The target was a DUF904 domain-containing protein from Hyphomicrobiales.

Target sequence: MTDSVELREVERLIQVVEDNLRQLQEEATAVSGAADEERIANRIADQEAKLAALLRQREVLIGNA

Starting minibinder: SDSKPLLILVELNGNPALIFVEEKDGKFKATLLYQEGNDLSMLEMDVDPNEPAKVKVYLADGPRSEFEVDAKGVKTPEEVAAKALELGKEEFN

Computed backbone of the complex, before any changes:
């Protein structure tokens, strides 16, 4: 039986990252200037990497149930 | 041939952390996700037993860093997870 604690924690962290992405995407529409645009793009890319890792983990937990 | 990925829920510095290890063709990718409050940090480690391991660290609010470590002789998902945890203790303190 797949442990539901791990799945709940992964899904909670996915929500954290998705909330961060929504906030960063909103910030991206408001900024100007190459330095600020690059900073926000880098933060978005980092959150996307974290999301990809979490989605793989969720797939493992669901597929191995 | 590939084996099932390893997923471990652990505690690091008194905070929750997740370690995920995938194996394909004798190579490994480990991911350590570490949370402190609302801040989430990540460490990725790519292990080829014949080369230095490549590590990327994504701090919650810092710049991404990349480096290599010696992982000669690391051959199982459990050993990879232990190495990732060791590195996380250094990077996330």
């Amino acid at each position: 039986m797949t442990d539901s604690v791990e799945l709940r924690e992964v899904e909670r962290l996915i929500q954290v990252v998705e909330d961060n992405l929504r906030q960063l995407q909103e910030e991206a529409t408001a900024v100007s200037g190459a330095a600020d645009e690059e900073r926000i793009a880098n933060r978005i890319a980092d959150q996307e990497a974290k999301l990809a890792a979490l989605l793989r983990q969720r797939e493992v937990l669901i597929g191995n149930a | 041939s590939d084996s099932k990925p390893l997923l471990i829920l652990v505690e690091l510095n008194g905070n929750p952390a997740l370690i995920f290890v995938e194996e394909k063709d004798g190579k490994f990718k480990a991911t350590l996700l570490y949370q402190e409050g609302n801040d989430l940090s990540m460490l990725e480690m790519d292990v080829d037993p014949n080369e230095p391991a490549k590590v990327k660290v994504y701090l919650a609010d810092g710049p991404r860093s990349e480096f290599e470590v010696d992982a000669k002789g690391v051959k199982t998902p459990e050993e990879v997870a232990a190495k990732a945890l060791e590195l996380g203790k250094e990077e996330f303190n």

All structures and outcomes here were computed, and none was measured experimentally.

The first design gave the binder asparagine in place of Pro5, glutamine in place of Thr31, phenylalanine in place of Gln35 and tryptophan in place of Leu40, and predicted binding went far down. In the starting baseline, Gln35 hydrogen-bonded to target Arg12, and the Leu40 backbone to target Lys50. The aromatic replacements may have crowded this region, but no reliable complex emerged to show it.

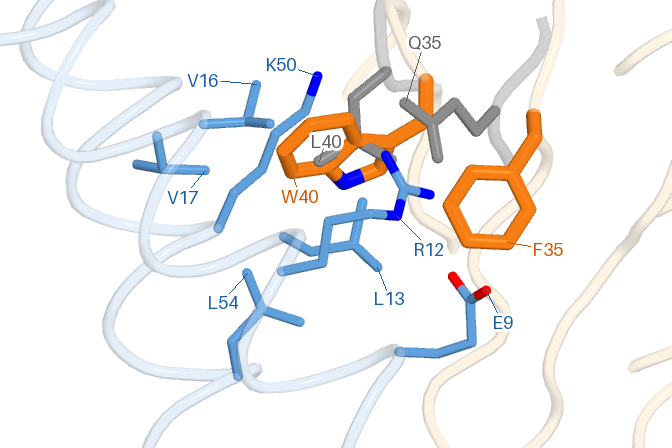
Tryptophan at binder position 40 and phenylalanine at 35 near target Arg12, Leu13 and Lys50, with old side chains gray, new ones orange and target residues blue. Only one of the repeated predictions is pictured each time, with dashes for its possible hydrogen bonds; the text counts only contacts that most of the models share.

Glutamate in place of Phe20, with histidine in place of Leu33, rendered the modelled binder far less sticky. Phe20 had rested against target Arg56, Gln57 and Val60, and Leu33 against target Leu54. Losing both hydrophobic side chains was plausibly costly, though the new arrangement was uncertain.

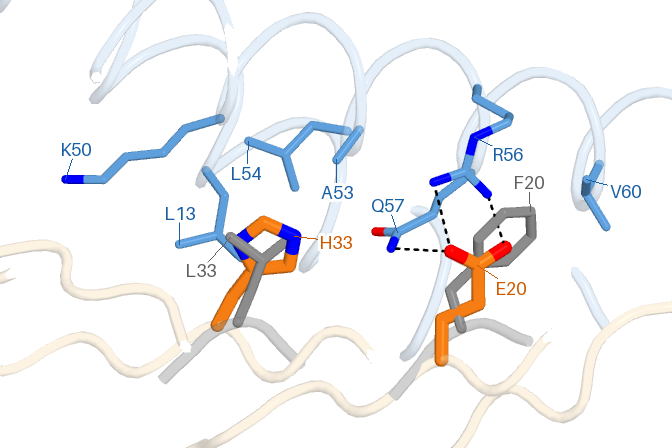
Histidine at binder position 33 and glutamate at 20 near target Leu54, Gln57 and Val60.

The next design carried histidine in place of Lys4, tryptophan in place of Pro5, arginine in place of Leu9 and glutamine in place of Phe20; predicted binding was roughly preserved. Trp5 still met target Val60, Arg9 leaned on target Val5, and Gln20 retained only target Gln57. The ring at 20 was thus dispensable in this company, but the baseline stayed.

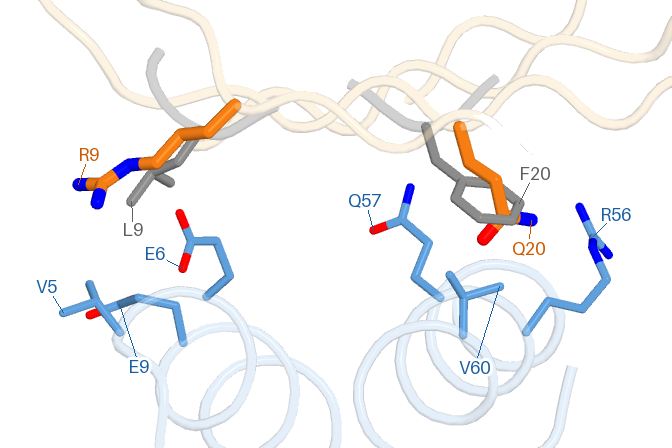
Glutamine at binder position 20 and arginine at 9, with target Val5, Glu9, Gln57 and Val60.

When the binder received lysine in place of Leu9, serine in place of Phe20, tyrosine in place of Leu40 and aspartate in place of Ala60, predicted affinity fell steeply. Leu9 and Ala60 had only grazed the target, so the better-connected positions 20 and 40 were likelier suspects. No dependable complex was available to check.

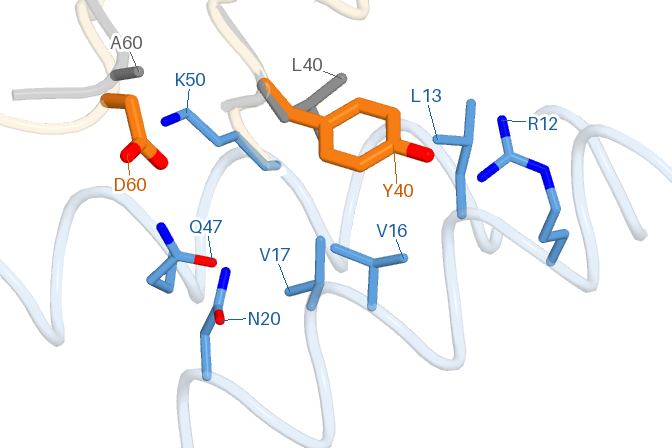
Tyrosine at binder position 40 and aspartate at 60, overlaid on the baseline complex near target Val17, Gln47 and Lys50.

Computed for phenylalanine in place of Leu9, serine in place of Glu44 and lysine in place of Leu59: weaker binding. Phe9 made fuller contact with target Glu6 and Glu9, and position 44 stayed clear of the target. Lys59 may have been repelled by nearby target Lys50, but the contacts did not explain the loss.

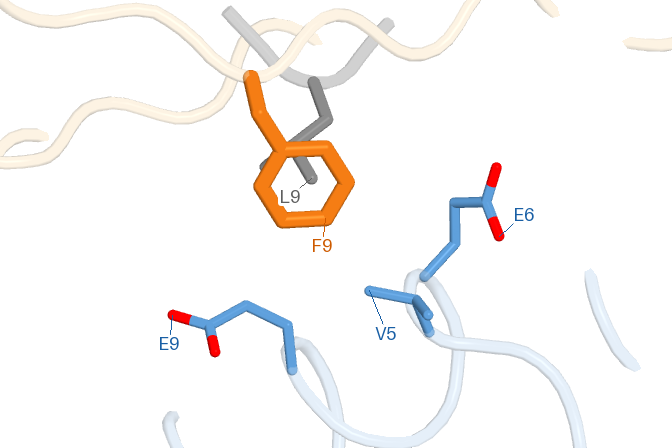
Phenylalanine at binder position 9 beside target Val5, Glu6 and Glu9.

With arginine in place of Lys4, methionine in place of Leu7 and serine in place of Leu33, predicted binding went up. Flexible Met7 kept target Leu61 and traded target Gln57 for Glu6, while Ser33 largely let go of target Leu54. Elsewhere, binder Leu18 met target Leu13, and binder Thr31 hydrogen-bonded to target Gln57, suggesting a better overall seating. This became the baseline.

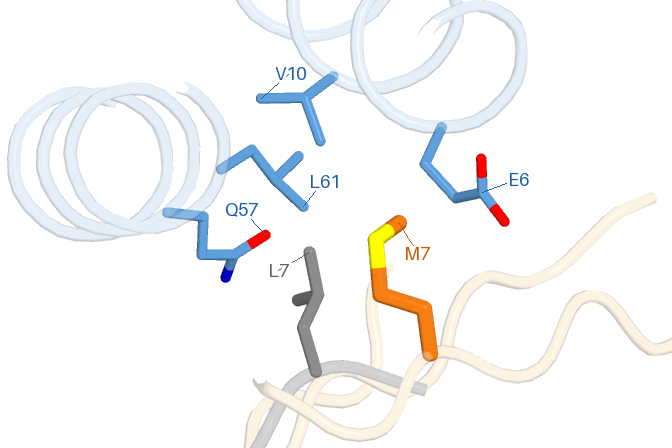
Methionine at binder position 7 among target Glu6, Val10, Gln57 and Leu61.

Glutamine in place of Arg4, with glutamate in place of Ala60, made the modelled binder less sticky. Unlike the alanine, Glu60 formed salt bridges with target Arg43 and Lys50 and a hydrogen bond to target Gln47. Binder Asp39, however, lost its hydrogen bonds to target Asn20 and Gln47. Attractive new contacts did not guarantee a net gain.

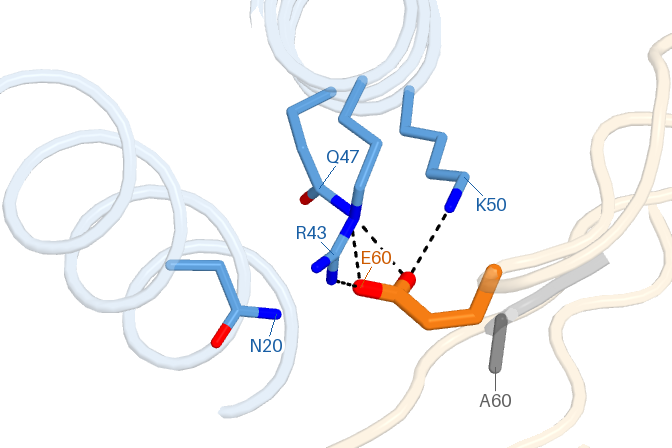
Glutamate at binder position 60 with target Asn20, Arg43, Gln47 and Lys50.

Another design had leucine in place of Phe20 and glycine in place of Tyr58; predicted binding was greatly diminished, and the binder could not be placed reliably. Tyr58 had covered target Asp46, Ala49 and Lys50. Glycine offers no such surface and tends to destabilize strands, so it was the likelier cause, given that glutamine had been tolerated at 20.

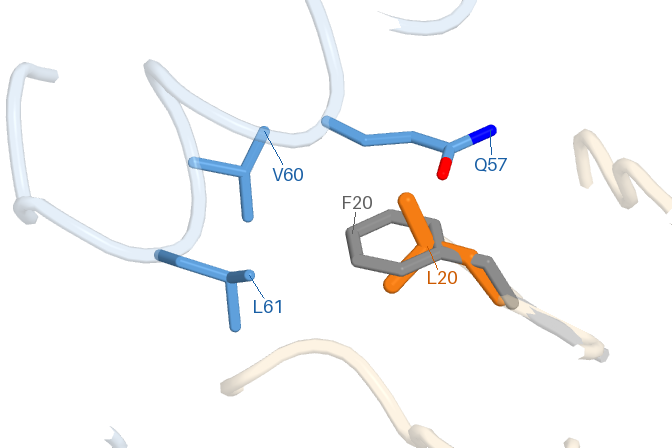
Leucine at binder position 20, overlaid on the baseline complex beside target Gln57, Val60 and Leu61.

When phenylalanine went in place of Ser1, tyrosine in place of Met7 and glutamate in place of Asp39, predicted affinity fell. Tyr7 kept the methionine's partners, but the longer Glu39 lost the hydrogen bonds to target Asn20 and Gln47. The bond from binder Thr31 to target Gln57 also vanished, perhaps because the bulkier ring shifted the fit.

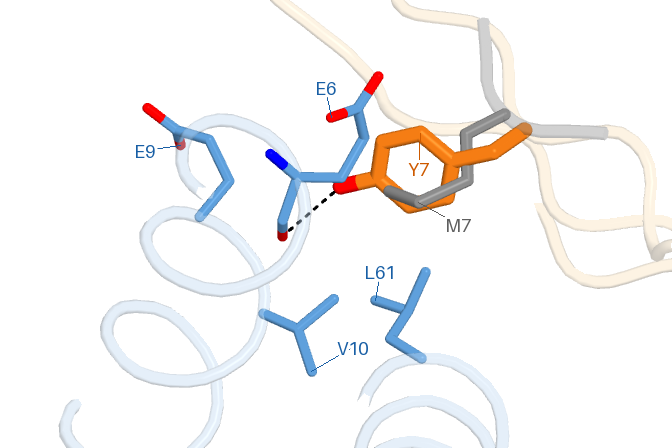
Tyrosine at binder position 7 near target Glu6, Val10 and Leu61.

Computed for glycine in place of Arg4, glutamate in place of Lys29, tyrosine in place of Asn38 and phenylalanine in place of Tyr58: much weaker binding. Phe58 preserved the tyrosine's contacts. Position 29 left target Arg56, as did the salt bridge from binder Glu22, and position 38 lost its backbone hydrogen bond to target Asn20. The damage seemed spread across the interface.

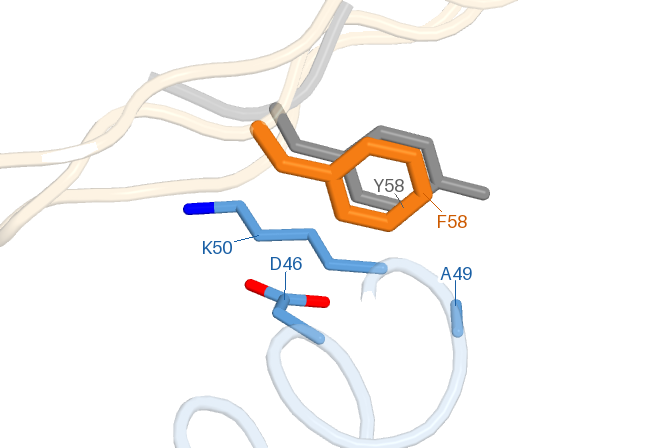
Phenylalanine at binder position 58 against target Asp46, Ala49 and Lys50.

With lysine in place of Glu22, methionine in place of Lys29, histidine in place of Gln35 and isoleucine in place of Leu40, predicted binding dropped sharply and no trustworthy complex remained. Lys22 put a positive charge where glutamate had paired with target Arg56, and histidine may not have reproduced the glutamine's bond to target Arg12.

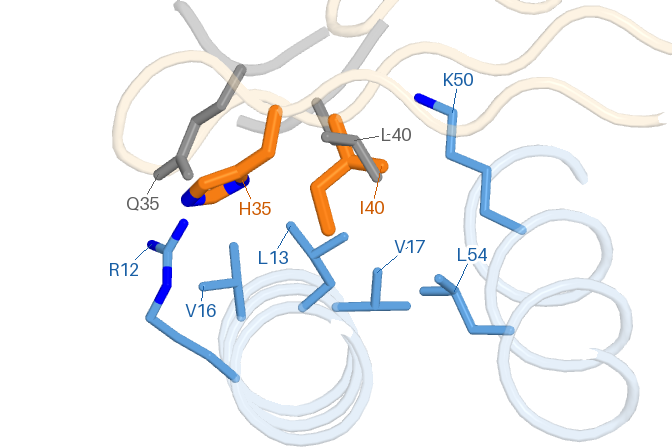
Isoleucine at binder position 40 and histidine at 35 near target Arg12, Val17 and Lys50.

Leucine in place of Val10, with threonine in place of Lys56, rendered the modelled binder stickier, and this became the baseline. Neither position held a lasting target contact before or after, and binder Asp39 even lost its hydrogen bonds, which made those look dispensable. The contacts offered no explanation; an effect on the binder's own sheet was possible.

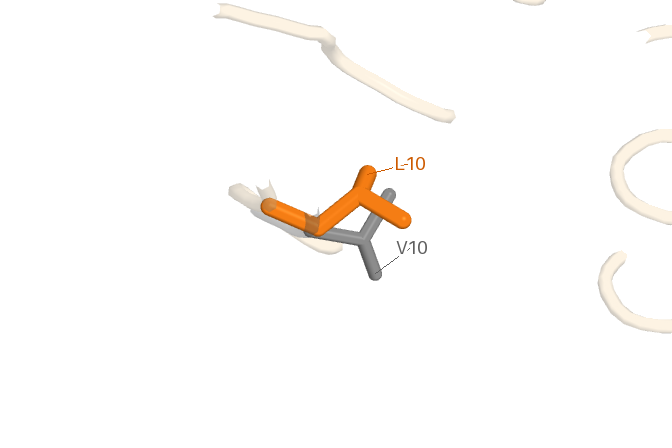
Leucine at binder position 10, with no target residue close enough to draw.

The following design had alanine in place of Pro5, isoleucine in place of Leu9, phenylalanine in place of Ser33 and glutamate in place of Ala60; predicted binding was enhanced. Where serine had hardly reached, Phe33 nestled against target Leu13, Lys50, Ala53 and Leu54, a largely hydrophobic patch suited to a ring. Ile9 extended its reach from target Glu9 to Val5 and Glu6, while Ala5 eased off target Val60. Glu60 paired with target Lys50 and hydrogen-bonded to target Asn20 and Gln47. All were carried into the baseline, though none could be credited alone.

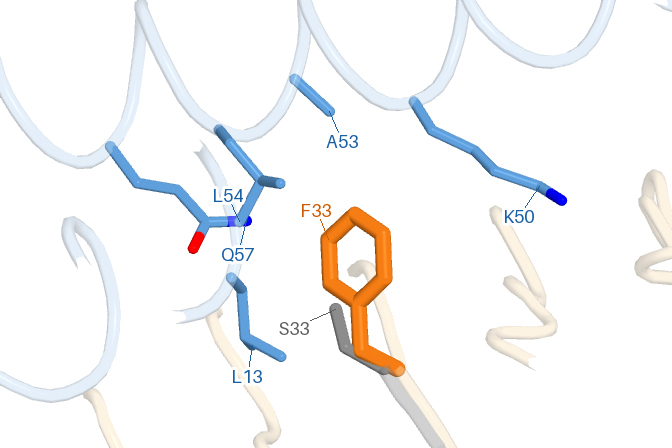
Phenylalanine at binder position 33 among target Leu13, Lys50, Ala53 and Leu54.

When the binder took arginine in place of Phe33 and valine in place of Leu40, predicted affinity plunged, with no convincing complex. Both original side chains had touched target Leu13. Arginine probably brought an unwelcome charge to that patch, and the shorter valine may have covered less of it.

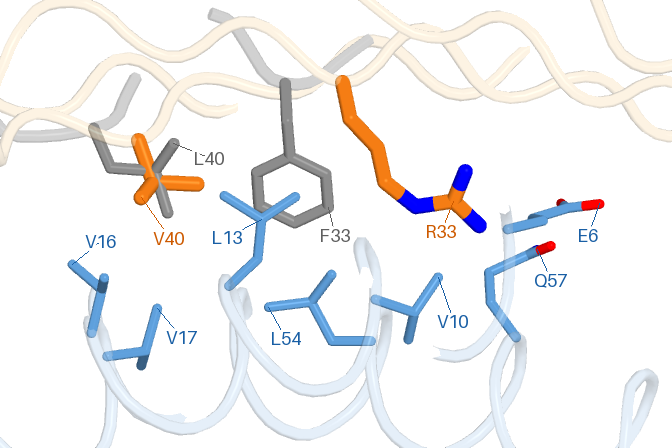
Arginine at binder position 33 and valine at 40 near target Leu13, Val16 and Leu54.

Computed for alanine in place of Met7, leucine in place of Ile9 and isoleucine in place of Leu40: weaker binding. Ala7 no longer reached target Val10, Gln57 or Leu61, and Leu9 kept only target Glu9. Ile40 held the backbone bond but exchanged target Leu13 for Val17. Thinner hydrophobic coverage was a plausible cause.

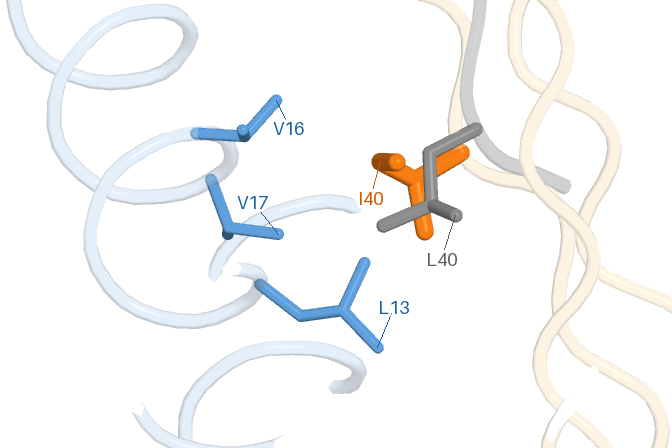
Isoleucine at binder position 40 beside target Leu13, Val16 and Val17.

With glycine in place of Leu18, lysine in place of Glu60 and alanine in place of Asp61, predicted binding went down. Gly18 lost target Leu13, while position 61 had little contact to lose. Lys60 gave up the glutamate's hydrogen bonds and salt bridge, as one would expect of a positive charge beside target Lys50.

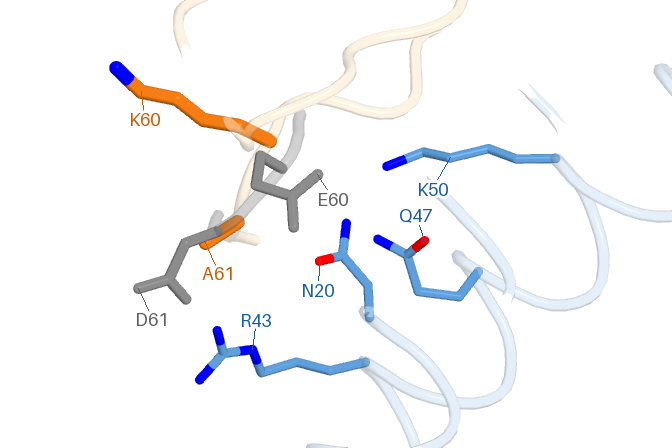
Lysine at binder position 60 and alanine at 61 near target Arg43, Gln47 and Lys50.

Phenylalanine in place of Leu40, glutamate in place of Leu59, glycine in place of Glu60 and leucine in place of Asp61 left the modelled binder far less sticky. Phe40 touched more of the target, and Gly60 made backbone hydrogen bonds to target Gln47 and Lys50. However, the salt bridge at 60 was gone, and binder Met7 and Ile9 lost contacts. Extra bulk in one place may have unseated another.

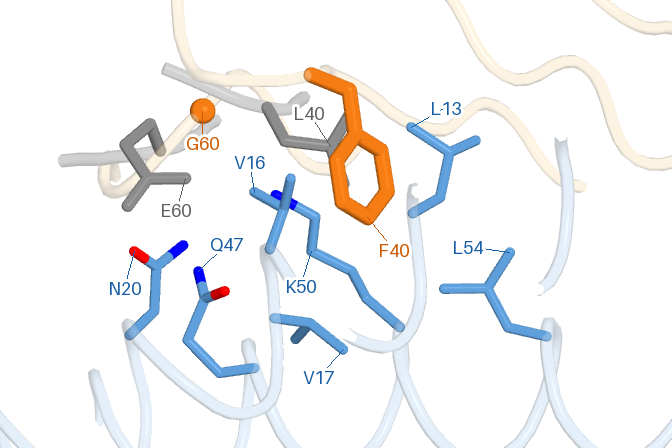
Phenylalanine at binder position 40 and glycine at 60 near target Leu13, Val17, Gln47 and Lys50.

The best design was the baseline that introduced Phe33, predicted to bind far better than the start, with a confidently modelled interface.

Final sequence: SDSRALMIILELNGNPALIFVEEKDGKFKATLFYQEGNDLSMLEMDVDPNEPAKVTVYLEDGPRSEFEVDAKGVKTPEEVAAKALELGKEEFN

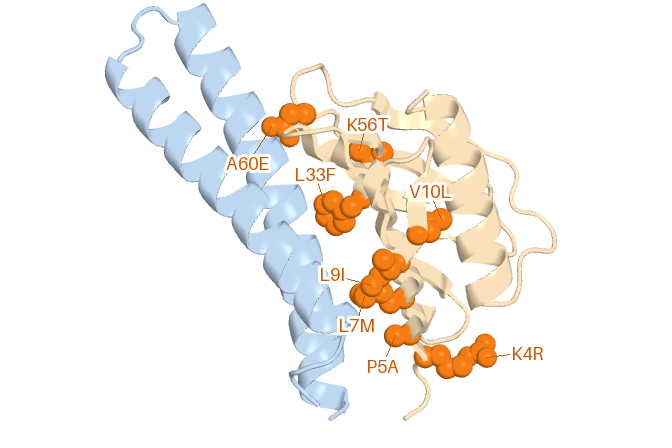
The final complex, with the target pale blue, the binder pale orange and side chains that differ from the start as orange spheres.

Overall, the predictions favored a binder sheet laying hydrophobic side chains across the target's helices: Phe33, Leu18 and Leu40 around target Leu13, Met7 reaching target Val10 and Leu61, Ile9 by target Val5, Phe20 by target Val60, and Met42 and an aromatic ring at 58 over target Ala49. Polar partners completed the fit, with binder Gln35 at target Arg12, Thr31 at target Gln57, Glu60 at target Lys50 and Arg64 at target Asp46.

Because substitutions always came in groups, the warnings were tentative. The predictions disfavored positive charge at binder positions 22, 33 and 60, glycine at 18 or 58, and alanine or tyrosine at 7. Every design that replaced Leu40 lost ground, so they favored keeping that leucine and its backbone bond to target Lys50.